# A helical minibinder against a Rieske protein

The target was a Rieske (2Fe-2S) protein from Flavobacteriaceae, possibly a single domain of it. The binding site spanned short strands and their neighboring loops, mixing hydrophobic side chains with amides and acids.

Target sequence: MNFRFQLNLNLPEYNDLQFPGNSYATYNHGVRGVVIYNINNQQYAAFELSDPNHPPSSCSGMTVNGVIASCGCDDNEYNVITGELVDGEGEYTMQPYRVQRSGDLLEVFN

Starting binder, 75 residues: DEEEKKLKKLLKEMKEIYKEMKKEGKKISASKAIVKFQGEINKINPEIGVKIAELIAENSPEATEEVIDLVEENI

Predicted structure:
């Protein structure tokens, strides 16, 4: 509900988001973290890293490798472009967040 | 050359997955394969990779035939 944060893409930690096809995961925001994916420098996707098909727990925060987010509790895997399940079991997709880019500043919010 | 060789190898692998999906109606999940294919293509040729990512974002990872056609047109 009151979810909003910003990333300065000129800082070394976030600079990969200047390049399409790259993702960045932060665990300081959201329920269990947020992954952001650069589609084409104008469109970005962002998703909650809490596995939508698993109750929140110490293992349900997903890790990201390339374009796949994986749950630590089970075999669920999601793509970070659309948030859809690509392996495992579940009826829900990842919770999306909105992204706006202004110059070299990304704003992520719900 | 080396880039074209890598792209053709990946395309061949993806076509085999698509052929199997069509052949018997088996529920082979192409979604994971197409998303991984986009990632591998993007490492080799980011311009093609971006076009694939845009297709996936607009149409879901189920747009396998469209992705294959796009890569063939750009090799």
């Amino acid at each position: 509900m009151n979810f909003r944060f910003q990333l300065n893409l000129n800082l070394p930690e976030y600079n990969d988001l200047q390049f399409p096809g790259n993702s960045y995961a932060t665990y300081n925001h959201g329920v269990r973290g947020v992954v952001i994916y650069n589609i084409n420098n104008q469109q970005y996707a962002a998703f909650e890293l809490s596995d939508p098909n698993h109750p929140p727990s110490s293992c349900s925060g997903m890790t990201v490798n390339g374009v796949i987010a994986s749950c630590g509790c089970d075999d669920n895997e999601y793509n970070v472009i659309t948030g859809e399940l690509v392996d495992g079991e579940g009826e829900y997709t990842m919770q999306p967040y909105r992204v706006q880019r202004s110059g070299d500043l990304l704003e992520v919010f719900n | 050359d080396e880039e074209e060789k890598k792209l053709k190898k990946l395309l061949k692998e993806m076509k085999e997955i698509y052929k199997e999906m069509k052949k018997e109606g088996k529920k082979i999940s192409a979604s994971k394969a197409i998303v991984k294919f986009q990632g591998e293509i993007n490492k080799i040729n980011p311009e093609i990779g971006v076009k694939i990512a845009e297709l996936i974002a607009e149409n879901s990872p189920e747009a396998t035939e469209e992705v294959i056609d796009l890569v063939e047109e750009n090799i």

Every structure and every effect on binding described here was a computational prediction, with nothing measured. A script chose the swaps, and each mutant was compared with the parent sequence, meaning the best design up to that point.

At the start, binder helix 2 ran from the target's Val86, Glu77 and Asp87, past Val67 and Asn79, to Tyr37 and Pro20. Binder helix 3 lay against the target's Pro20, Tyr37, Asn40 and Ile81.

## Around the target's Glu84 and Val86

The first mutant combined Gln38 to Asn, Ile56 to Val and Pro61 to Val in the binder, and it ranked worse. Gln38 had hydrogen-bonded to the target's Tyr37, which the shorter Asn only grazed. Val56 kept the contact with target Ile81, and Val61 added a backbone hydrogen bond to target Glu84. The amide's lost reach was a plausible cause, though no swap was tested alone.

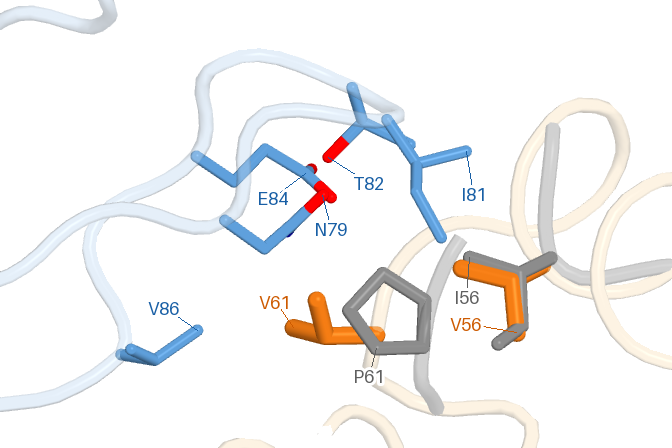
Pro61 to Val and Ile56 to Val near target Asn79, Ile81, Thr82, Glu84 and Val86, with old side chains gray, new ones orange and target residues blue. In every panel, a dashed line is a polar contact in that particular model; only those that persist from model to model count as bonds in the text.

Swapping binder Ile28 to Leu, Ser31 to Phe and Ser60 to Gly gave a mutant that ranked better and became the parent sequence. Ile28 had made no lasting contact, whereas Leu lay against the target's Leu85, Val86 and Asp87. Phe31 kept the serine's contact with target Val86 and extended to Asn79. In the loop after helix 3, Gly60 gave up a hydrogen bond to target Glu84. Added nonpolar packing probably outweighed that loss, but the credit belonged to the swaps as a group.

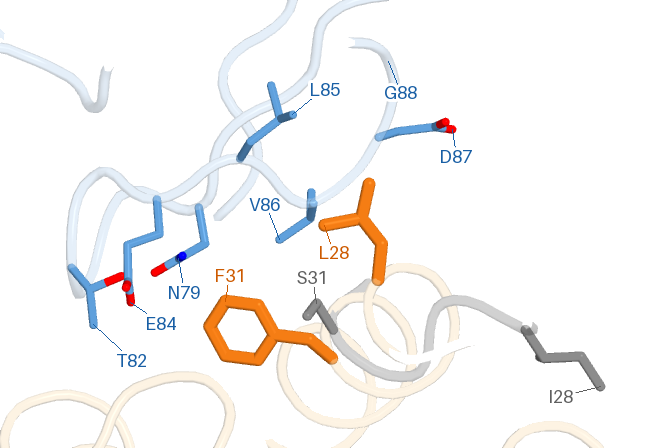
Ile28 to Leu and Ser31 to Phe near target Asn79, Thr82 and Glu84 through Gly88, with the old binder laid onto the new pose.

## The target's Asn40 and the binder's helices

Binder Glu54 to Asp, in helix 3, ranked far worse. The glutamate had hydrogen-bonded to the target's Asn40, and with aspartate the binder could not be placed reliably. The charge was unchanged, so the likely problems were a side chain one carbon too short and aspartate's poorer fit in helices.

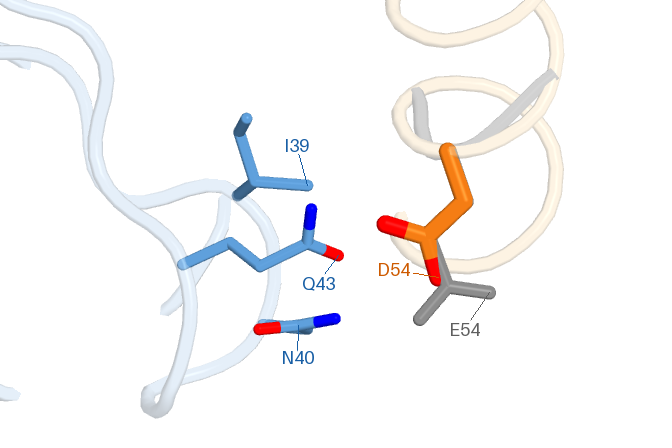
Glu54 to Asp near target Ile39, Asn40 and Gln43, with the mutant laid onto the earlier design's pose.

With Ile17 to Val in binder helix 1, the mutant ranked about the same, and the parent sequence was kept. Neither side chain was in steady contact with the target, which fitted the lack of effect.

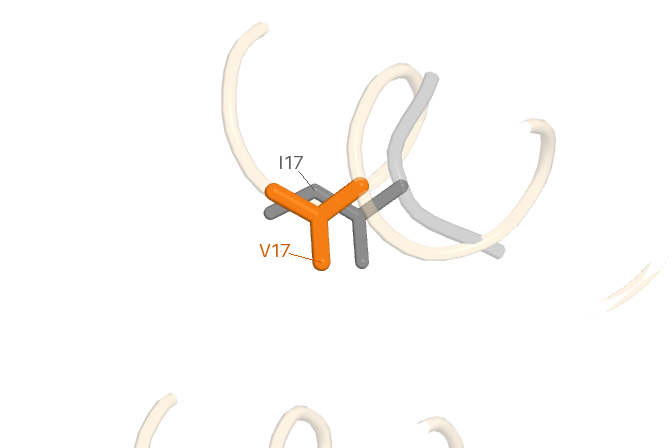
Ile17 to Val, with no target residue close enough to be drawn.

Binder Glu54 to Pro ranked far worse. Proline rested on the target's Ile39 but could not replace the hydrogen bond to Asn40. Binder Val50 also lost its contact with Asn40, and Leu28 its contact with target Asp87. Proline lacks the backbone NH that a helix uses, so distortion may have compounded the missing bond.

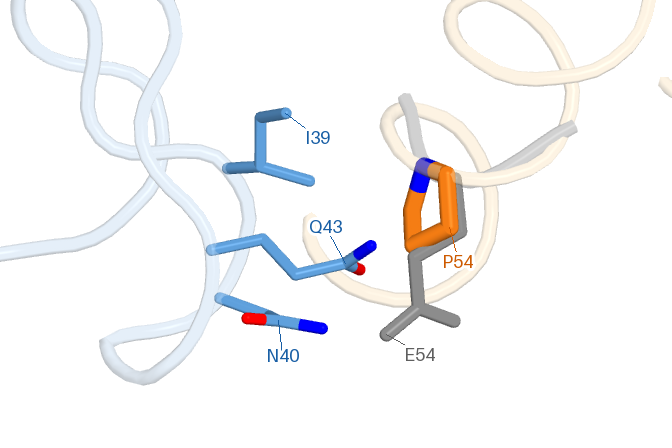
Glu54 to Pro beside target Ile39, Asn40 and Gln43.

## Across the face from Tyr37 to Val86

A mutant carrying Leu28 to Phe, Val35 to Tyr and Ala53 to Gly in the binder ranked far worse. Phe28 kept the leucine's partners. Tyr35 added target Ile68 and Val86 to the valine's Val67 and Asn79, while binder Phe31 and Lys32 both lost hold of Val86. Gly53 only brushed target Tyr37, where alanine had packed. The tyrosine may have crowded out its neighbors, although the other swaps could also have contributed.

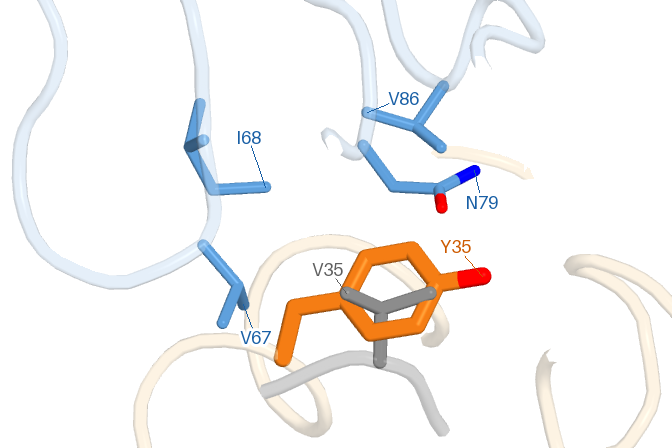
Val35 to Tyr among target Val67, Ile68, Asn79 and Val86.

Together, binder Phe31 to Tyr, Val50 to Thr and Ala57 to Pro ranked far worse. No dependable pose emerged, so there were no new contacts to read. Hydroxyl groups had been added where Phe31 met target Asn79 and Val86 and where Val50 met Pro20 and Asn40, and a proline had entered helix 3. Any of these could have been responsible.

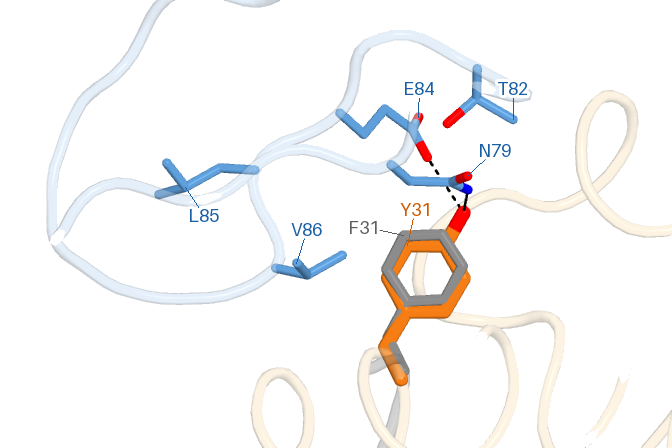
Phe31 to Tyr near target Asn79, Thr82, Glu84, Leu85 and Val86.

The binder swaps Leu28 to Phe, Ala53 to Ile and Glu54 to Arg also ranked far worse as a set. Phe28 retained only target Val86, Ile53 packed against Ile39 and Ile81 in place of Tyr37, and Arg54 found no stable partner. Binder Asn42 traded its hydrogen bond to the target's Pro20 backbone for bonds to Tyr37 and the Ile39 backbone, and Lys43 reached target Gly21. Meanwhile, binder Val50 left Pro20, and Lys32 lost its salt bridge to target Asp87. The larger side chains seemed to have rearranged the interface, and the bond from position 54 to Asn40 was again missing.

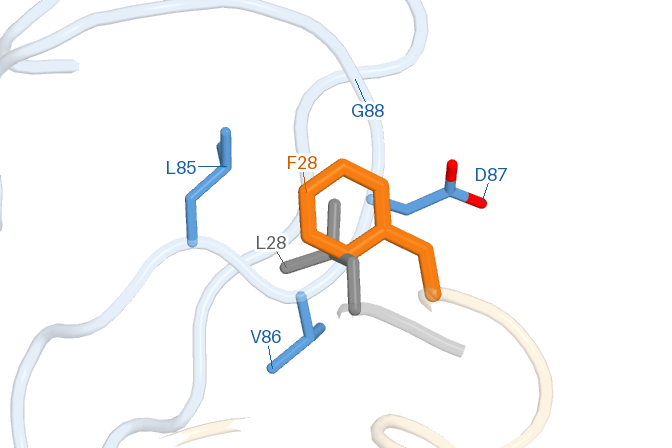
Leu28 to Phe against target Leu85, Val86, Asp87 and Gly88.

## Near the target's Val67 and Ile68

On its own, binder Val35 to Gln ranked far worse. The valine had packed against target Val67 and Asn79. Glutamine hydrogen-bonded to Asn79 and Thr82 and touched Glu84, but the binder shifted, and its Leu28 came away from target Leu85, Val86 and Asp87. The new polar bonds apparently did not repay the lost packing.

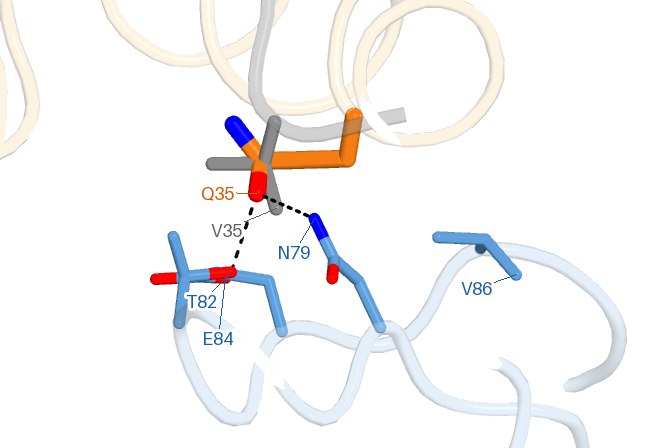
Val35 to Gln near target Asn79, Thr82, Glu84 and Val86, with the old binder laid onto the new pose.

One residue along helix 2, Lys36 to Leu ranked better and was carried forward as the parent sequence. The lysine had no settled partner, while leucine packed against the target's Ile68, probably covering exposed hydrophobic surface. The gain came even though binder Lys32 lost its salt bridge to target Asp87.

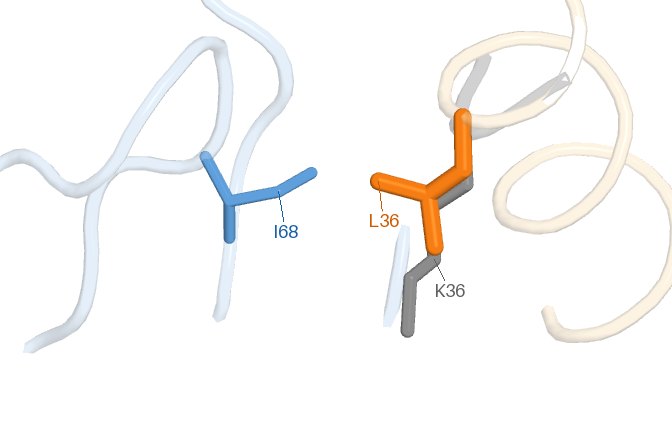
Lys36 to Leu beside target Ile68.

## The packing along helices 2 and 3

Changing binder Leu28 to Gln, Val50 to Glu and Ala53 to Asp produced a mutant that ranked far worse, with no trustworthy placement on the target. The original residues had covered the target's Leu85 to Asp87 stretch, Pro20, Asn40 and Tyr37. Polar and charged groups are costly to bury, which may have explained the result without singling out a position.

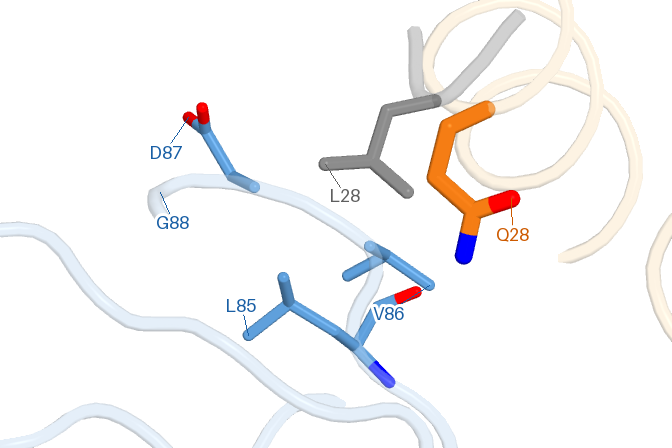
Leu28 to Gln near target Leu85, Val86, Asp87 and Gly88, with the mutant laid onto the earlier design's pose.

Binder Val50 to Ile, Ala53 to Val and Pro61 to Glu ranked far worse in combination. Ile50 kept target Pro20 and Asn40, and Val53 added Ile39 and Ile81 to the alanine's contact with Tyr37. Pro61 had rested on target Glu84. Glu61 formed a backbone hydrogen bond there but brought its own negative charge close. Repulsion was one possible cause, and crowding under helix 3 another.

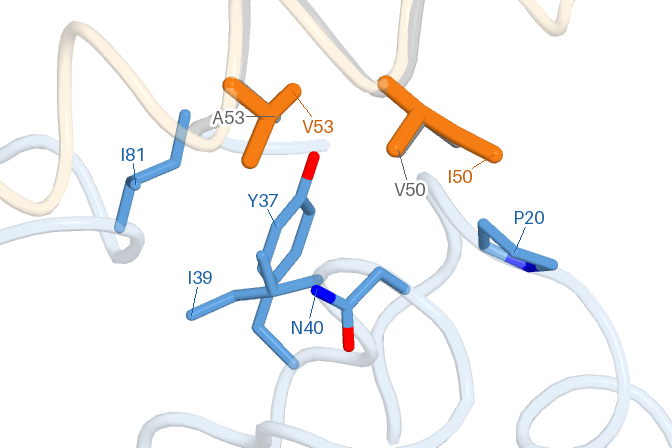
Val50 to Ile and Ala53 to Val near target Pro20, Tyr37, Ile39, Asn40 and Ile81.

The single binder swap Lys32 to Ile ranked far worse and left the pose uncertain. Lysine had paired its charge with the target's Glu77 while laying its carbon chain on Val86. Isoleucine offered only nonpolar surface, suggesting that the salt bridge helped to position the binder.

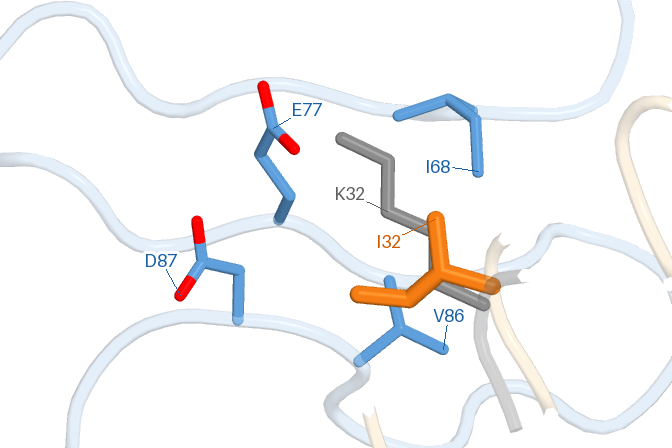
Lys32 to Ile near target Ile68, Glu77, Val86 and Asp87.

Gly39 to Ala, in binder helix 2, ranked better, and this mutant took over as the parent sequence. Glycine had made no consistent contact, and the new methyl group just skimmed the target's Val67. So light a touch explained little, and alanine's stronger preference for helices may have mattered more.

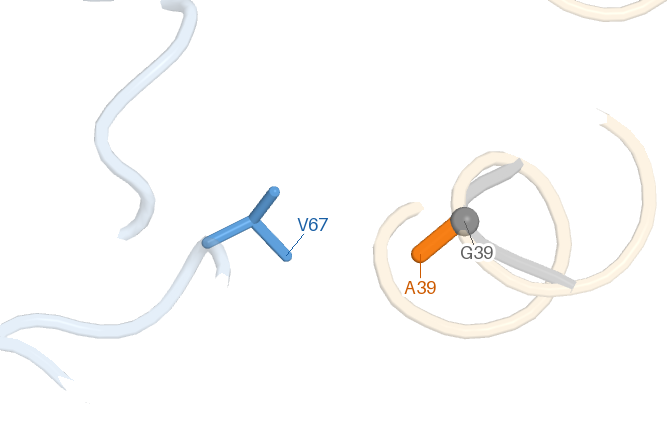
Gly39 to Ala beside target Val67.

When binder Leu28 was swapped to Tyr, the mutant ranked worse. Tyrosine kept target Leu85 and Val86 but lost Asp87, while binder Phe31 picked up target Asn79. A rigid ring perhaps followed this loop less well than leucine did.

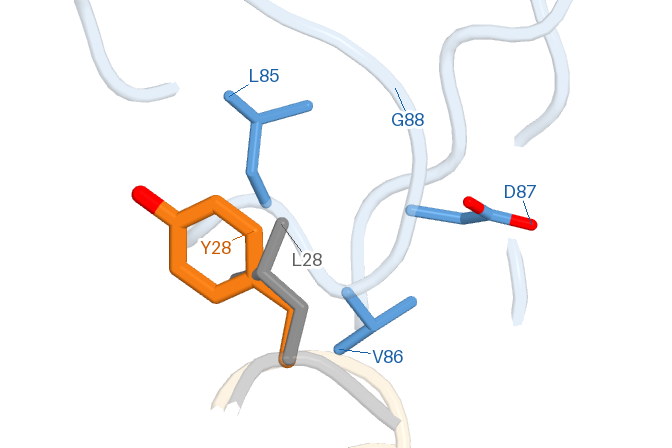
Leu28 to Tyr against target Leu85, Val86, Asp87 and Gly88.

Trimming binder Val35 to Ala ranked far worse. Alanine scarcely reached target Val67 and Asn79, and a contact gained between binder Phe31 and Asn79 did not compensate. Taken with the glutamine and tyrosine mutants, this suggested a spot sized for a compact, branched, nonpolar side chain.

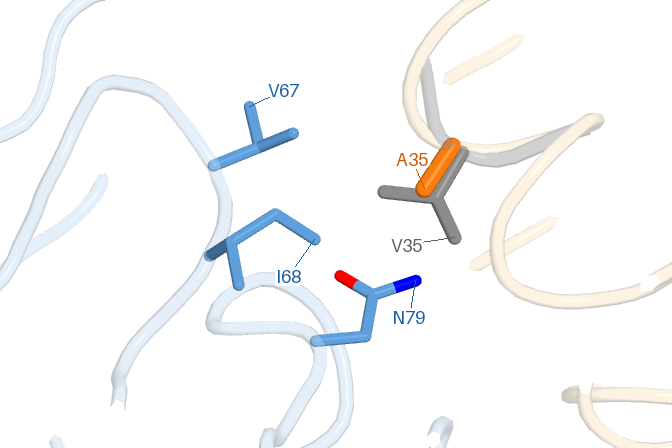
Val35 to Ala near target Val67, Ile68 and Asn79.

## What the target wanted from a binder

The best design carried Ile28 to Leu, Ser31 to Phe, Lys36 to Leu, Gly39 to Ala and Ser60 to Gly. It ranked far better than the start, and its interface was predicted with confidence.

Final binder: DEEEKKLKKLLKEMKEIYKEMKKEGKKLSAFKAIVLFQAEINKINPEIGVKIAELIAENGPEATEEVIDLVEENI

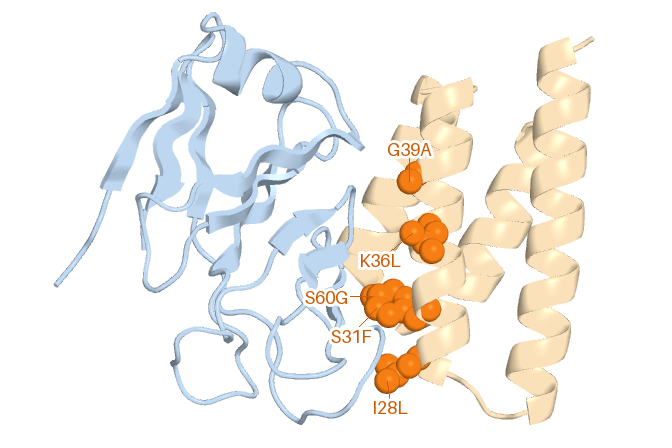
The final complex, with the target pale blue, the binder pale orange and the side chains that differ from the start as orange spheres.

The predictions favored a well-fitted nonpolar face on binder helix 2: Leu28 and Phe31 around the target's Val86, Val35 on Val67 and Asn79, Leu36 on Ile68, and alanine over glycine at position 39. They also favored polar side chains long enough to reach their partners, most clearly binder Lys32 for target Glu77 and Glu54 for Asn40.

Binder Gln38 and Asn42 supplied hydrogen bonds to target Tyr37 and the Pro20 backbone, while Val50, Ile56 and Pro61 packed against Pro20, Ile81 and Glu84, respectively. None of these binder positions was tested alone.

The predictions argued against shrinking Val35 or making it polar, removing the charge of Lys32, shortening Glu54 or replacing it with proline, and placing tyrosine at position 28. Combined swaps warned less directly against polar groups on the packing face, replacing binder Ala53 and putting an acid beside target Glu84. Extra contacts did not reliably improve predicted binding, especially when they displaced existing ones.